The target is the anti-sigma factor antagonist from Eubacteriales Family XIII. Incertae Sedis, possibly a single domain of it.

Target sequence: MSLKIQSKFNEELEKWDFVAAGEVDISTAPQLRELLNGAYQEKKADILIHMDDLTYIDSTGLGVIIGAFGRMQENKNKITLINPKENIKKLLSITSLDRILCSEI

Starting nanobody, numbered sequentially along the chain: QVQLQESGGGLVQPGGSLRLSCAASGDGDSDYLMGWYRQAPGHQRELVAVKSEDGFALYTESVKGRFTISRDNARKMVYLQMNSLKPEDTAVYYCNALAGPGKVSRGDFPAYWGQGTQVTVSS

This is the structural model for those sequences.
Amino acid sequence: MSLKIQSKFNEELEKWDFVAAGEVDISTAPQLRELLNGAYQEKKADILIHMDDLTYIDSTGLGVIIGAFGRMQENKNKITLINPKENIKKLLSITSLDRILCSEI
Amino acid sequence: QVQLQESGGGLVQPGGSLRLSCAASGDGDSDYLMGWYRQAPGHQRELVAVKSEDGFALYTESVKGRFTISRDNARKMVYLQMNSLKPEDTAVYYCNALAGPGKVSRGDFPAYWGQGTQVTVSS
């Protein structure tokens, strides 16, 4: 219906694992922003966002991810998007954000 | 619904600086993801910098530390300050705005592009 996010710090990788399912748009983007910012404030580390079950993201959602990533760059941390669906891959390719966010796809 | 106009390009020597400007006009909704892209002859258009509404920016690796993207939301302006220019920075630079919420087709994300401004860095 909207957006479901689970987050867990992966002790072996020393990275955050986020699992996002549903849709990121203007109504759900604030939830993503709060969770990303909260995780990073709790522990400064790279964030992996697993997108296997994310069916939609728009420019508002991308802006949230970019804002979080930009904030993390001072500590040389990054956000990596894992397994985006084809529609989301197309958006990332059109904007060329795949070169920054999807290094390991 | 949004029109973008770049300015500020030109010919400079290596090590020089330029400041590009992009004026946005049209649509009243201003929650766009704004960025600068560039395209050299024979190459694909590549991302240079992108800035979200909350003021944080991402840069492609080759320009980090040399280029700074900024926004003046009140004037609907986006800027790219380019310092320590190198010959490989020679390209047509494009301003981009990815449409925000309020105009959405699934699988079709409207993006607005300017006409481009030429930057030439030559010795």

All structures and outcomes here are computed predictions, not measurements.

## Trial 1: S105P+A111M

The S105P+A111M variant is predicted to bind better than the starting design and becomes the incumbent. In CDR3, A111 has no lasting contact, whereas M111 reaches target I94 and T95. Position 105 stays off the target. Methionine plausibly adds hydrophobic burial and proline may stiffen the loop, but their effects are not separated. Binder D54 also switches its salt bridge from target R71 to R33.

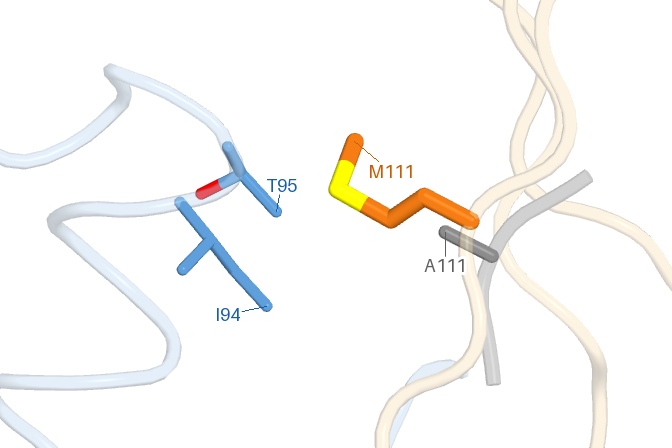
A111M beside target I94 and T95, with the old side chain gray, the new one orange and target residues blue. Dashes in these pictures mark polar contacts in a single prediction; only those that persist from model to model count as bonds in the text.

## Trial 2: L98K

With L98K present, the binder's predicted hold is about the same, and the incumbent stays. The CDR3 leucine rests against target S59 and L91, while lysine lies against T95. Binder M111 loses T95, but F109 picks up target S59 and L62, so repacking may offset the losses.

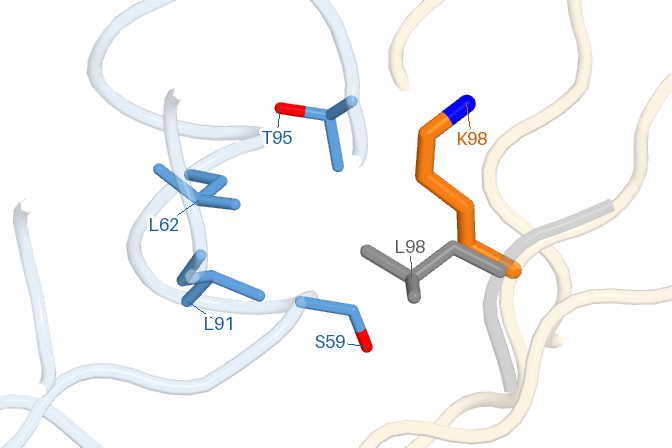
L98K with target S59, L62, L91 and T95.

## Trial 3: L33Y

For the L33Y variant, predicted affinity declines, and the mutation is dropped. In CDR1, leucine meets the hydrophobic target residues L62 and I66. Tyrosine lies against S59, T60 and G63 instead, and the binder's S52–G63, D54–R33 and L98–L91 contacts with the target disappear. The ring seems too bulky for the spot leucine fills.

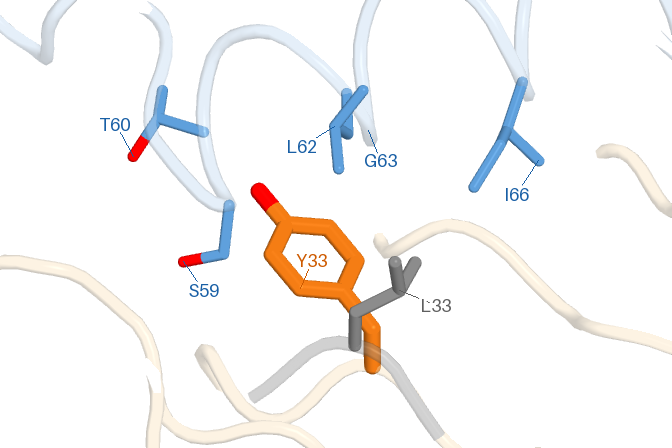
L33Y with target S59, T60, L62, G63 and I66.

## Trial 4: G107I

The verdict on G107I is a weaker predicted binder, so glycine stays. This CDR3 glycine only grazes target Y56, and isoleucine finds no lasting partner. The contacts hardly explain the loss, though the loop may need a backbone shape that a branched residue resists.

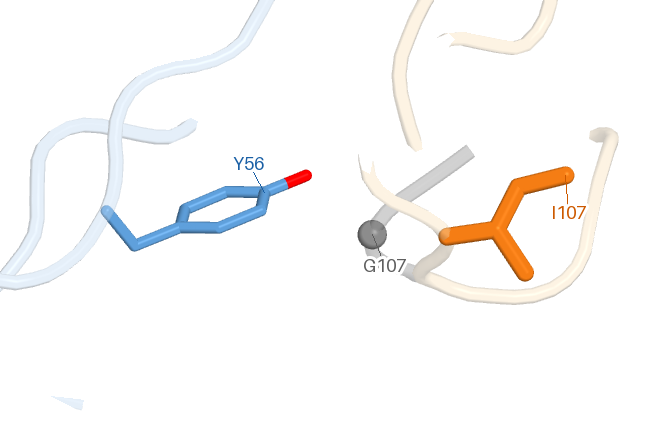
G107I near target Y56.

## Trial 5: D54Y

With D54Y, the binder's hold is predicted to tighten, making this the incumbent. The CDR2 aspartate's salt bridge to target R33 goes, and tyrosine makes no persistent contact in its place. Elsewhere, the backbone of binder Y59 gains a hydrogen bond to target Q73, while binder S52 and L58 lose target G63 and I100, respectively. These changes do not clearly explain the gain, but the salt bridge appears dispensable.

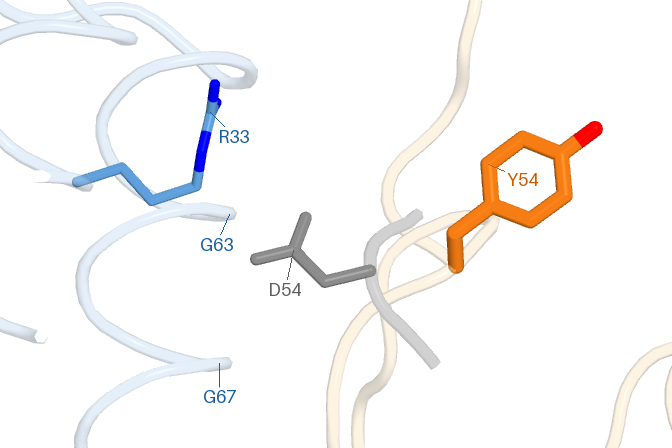
D54Y with target R33, G63 and G67.

## Trial 6: Y32D

For Y32D, predicted affinity holds steady, and the incumbent is kept. Neither residue at this CDR1 position engages the target. The backbone of neighboring D31 gains a hydrogen bond to target S59, and binder R106 reaches target M1, without evident benefit.

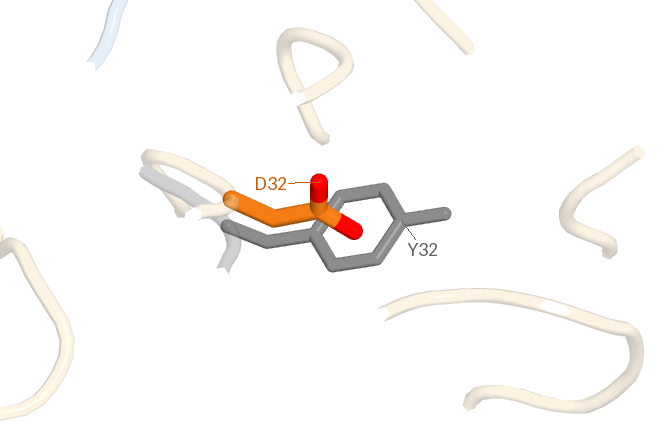
Y32D, with no target residue near enough to draw.

## Trial 7: F56S+L58T+P101A

The F56S+L58T+P101A variant is a poorer binder in prediction and is set aside. In CDR2, F56 covers target G67, G70 and R71, whereas serine reaches only G67. L58 lies against target I66, F69 and Q73. Threonine keeps F69, adds I100 and hydrogen-bonds to the backbone at I66 and G70. In CDR3, P101 sits against target D58, which alanine only brushes, and binder A99 loses its backbone hydrogen bond to target S59. The new polar contacts probably cannot repay the lost nonpolar surface, although no single mutation can be blamed.

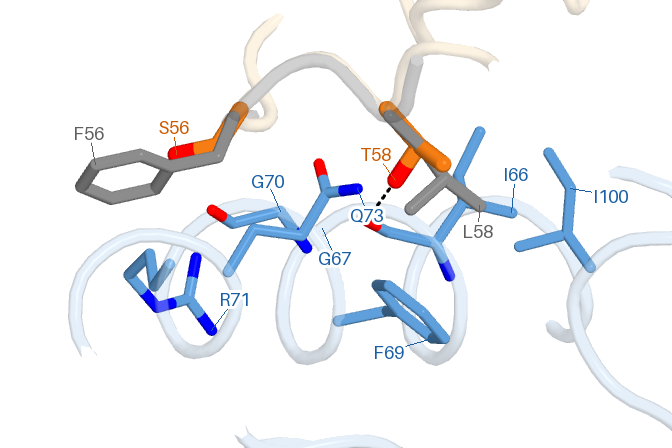
L58T and F56S with target I66, G67, F69, G70, R71, Q73 and I100.

## Trial 8: F56Y+A57P+K103G

With F56Y+A57P+K103G, the modelled hold tightens, and all three mutations enter the incumbent. Binder Y56 keeps the ring's contacts with target G67, G70 and R71, where helical glycines leave a flat surface suited to an aromatic side chain. P57, like alanine, only skims target G70 and Q73, and position 103 remains out of contact. Binder F109 gains target D58. Proline might steady CDR2, but the contacts change too little to identify a cause.

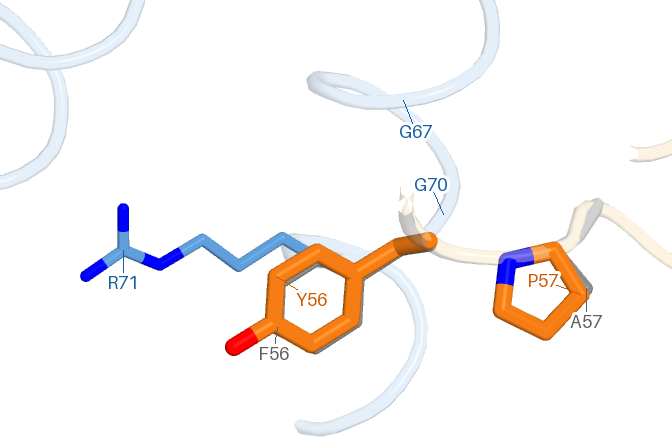
F56Y and A57P with target G67, G70 and R71.

## Trial 9: Y32D+A99V+M111L

For Y32D+A99V+M111L, computed affinity stays level, and none of the three is kept. D32 remains off the target. V99 loses alanine's backbone hydrogen bond to target S59, and L111 retains target I94 but not T95. In possible compensation, the binder's D31 backbone bonds to S59 and its L98 meets target L91.

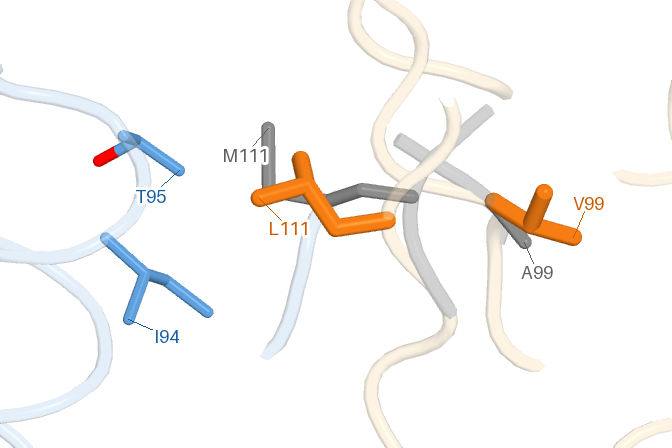
M111L and A99V, shown with target I94 and T95.

## Trial 10: Y32D

On the updated incumbent, Y32D is predicted to give an equivalent binder and is not adopted. Position 32 again has no stable partner, and the only gain is binder L98 against target L91. Tolerance of both a ring and a small acid fits a side chain outside the interface.

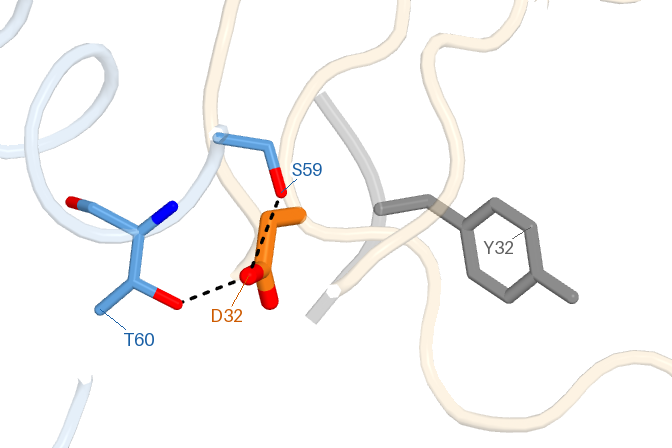
Y32D with target S59 and T60.

## Trial 11: S52P+A99V+F109S

With S52P+A99V+F109S, the predicted hold loosens sharply, so the incumbent stands. P52 in CDR2 presses against target G63 and I66, where serine only grazes G63. V99 again loses the bond to target S59. F109 lies against target D58 and L91, but serine leaves both and merely brushes I94. Since A99V is tolerated in trial 9, suspicion falls on the missing ring or on proline distorting CDR2.

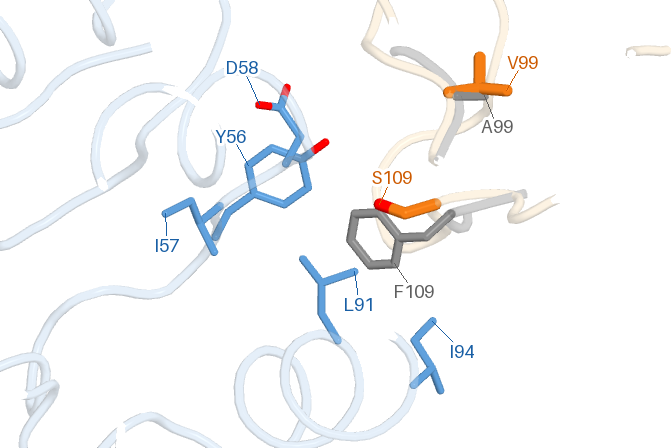
F109S and A99V with target Y56, I57, D58, L91 and I94.

## Trial 12: Y32D+Y54D+A99V

For Y32D+Y54D+A99V, predicted affinity is essentially unchanged, as is the incumbent. Positions 32 and 54 have no lasting contacts before or after, so the restored aspartate does not recover its salt bridge. V99 gives up the bond to target S59, while binder L98 gains target L91. In this combination, Y54 appears to matter less than trial 5 suggests.

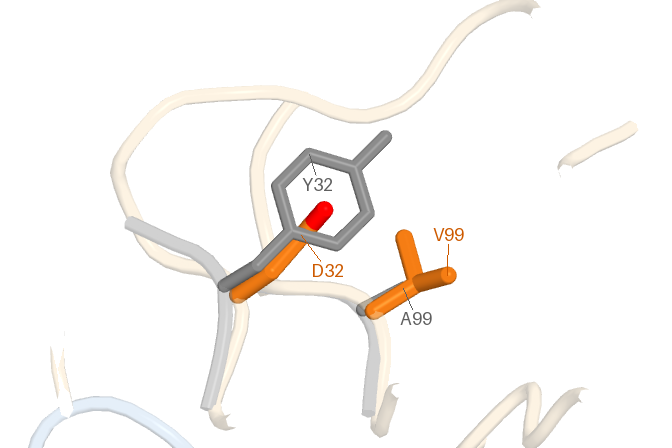
A99V and Y32D, with no target residue within drawing range.

## Trial 13: L58E

L58E yields a far weaker predicted binder and is rejected. The pose shifts: glutamate abandons leucine's site on target I66, F69 and Q73, lies against R33, V64 and G67, and forms salt bridges with R33 and R71. Binder L33 loses target I66, and binder Y59 and K64 both lose Q73. A charge probably cannot settle on the hydrophobic patch, and the new ion pairs do not make up for leaving it.

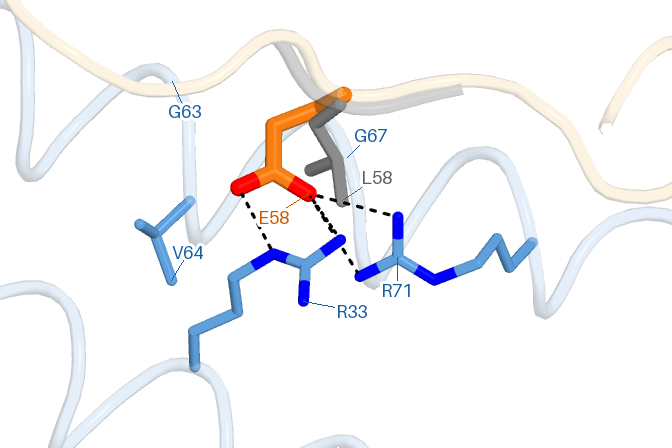
L58E with target R33, G63, V64, G67 and R71, the old binder overlaid on the new pose.

## Trial 14: P57Y+L58S+R106V

With P57Y+L58S+R106V, the expected hold loosens drastically, and the variant is discarded. No reliable binding arrangement emerges, so new contacts cannot be assigned. The mutations replace P57 at the interface edge, L58 on target I66, F69 and Q73, and R106, which pairs with target E23 and rests on target Y56. Removing anchors from both CDR2 and CDR3 is a plausible cause.

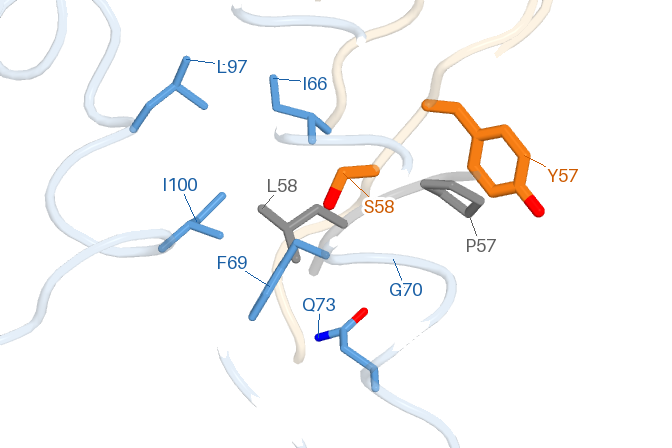
L58S and P57Y with target I66, F69, G70, Q73, L97 and I100.

## Trial 15: S30R

For S30R, modelled affinity is about the same, and serine is retained. Neither side chain at this CDR1 position holds a contact with the target, so the added charge apparently has nothing to act on.

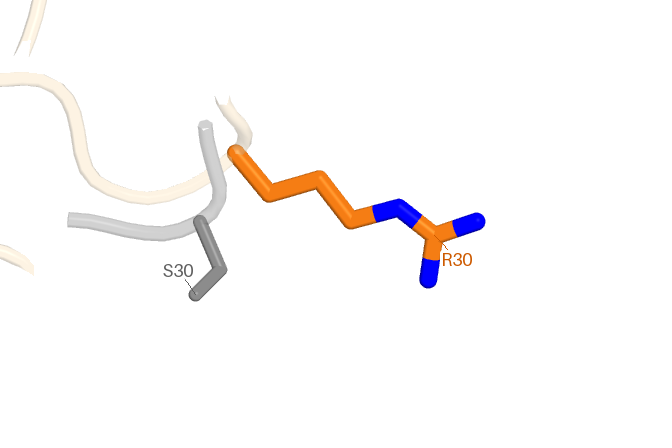
S30R, with no target residue close enough to show.

## Trial 16: R106W

The prediction for R106W is an impaired binder, so arginine stays. Tryptophan still rests on target Y56 but cannot form the salt bridge with target E23. Although binder L98 gains target L91, the result suggests that this site rewards positive charge as well as packing.

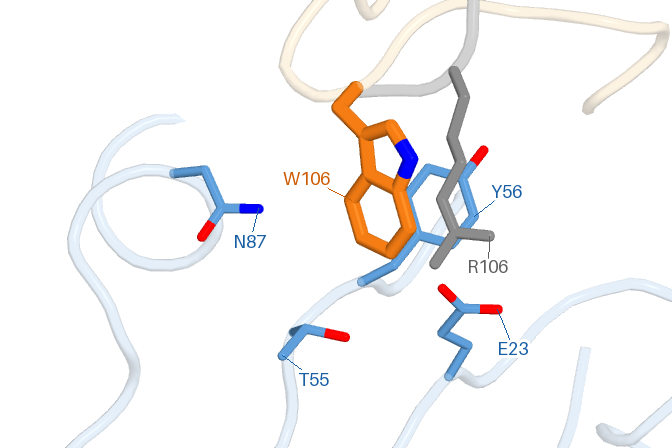
R106W with target E23, T55, Y56 and N87, the old binder overlaid on the new pose.

## What the predictions favor

The best design is the incumbent from trial 8, carrying D54Y+F56Y+A57P+K103G+S105P+A111M. It is predicted to bind far better than the start, with a confidently modelled interface.

Final sequence: QVQLQESGGGLVQPGGSLRLSCAASGDGDSDYLMGWYRQAPGHQRELVAVKSEYGYPLYTESVKGRFTISRDNARKMVYLQMNSLKPEDTAVYYCNALAGPGGVPRGDFPMYWGQGTQVTVSS

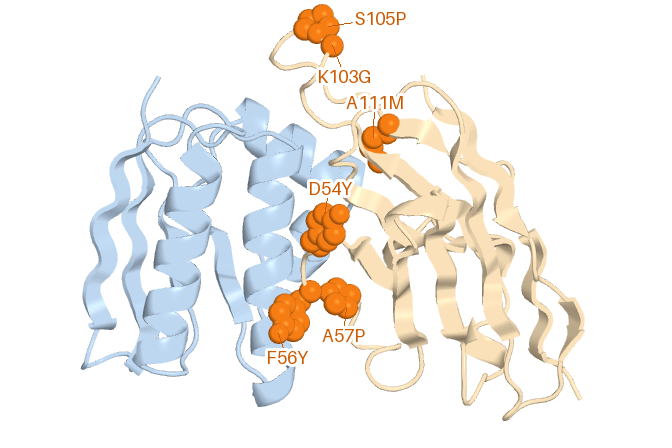
The whole final complex, with the target pale blue, the binder pale orange and side chains that differ from the start as orange spheres.

The predictions favor nonpolar cover of the target helix bearing I66 and F69. Leucine suits binder positions 33 and 58, with V50 also against I66, and an aromatic ring at 56 lies over target G67, G70 and R71. Avoid tyrosine at 33 and charge at 58. Smaller polar residues at 58 also fare poorly, though they appear only in combinations.

In CDR3, the models favor arginine at 106 for target E23 and Y56, and glycine over isoleucine at 107. On evidence from combined mutations, they also favor phenylalanine at 109 against target D58 and L91, and methionine or leucine at 111 against target I94. Binder Y37 and L47 meet target T95 and L97, respectively, and binder Y59 and K64 meet Q73, but these positions are untested.

Binder positions 30, 32, 98 and 99 tolerate the substitutions tried. A salt bridge is worth keeping at target E23, but those to target R33 and R71 show no predicted benefit and should not come at the cost of hydrophobic packing.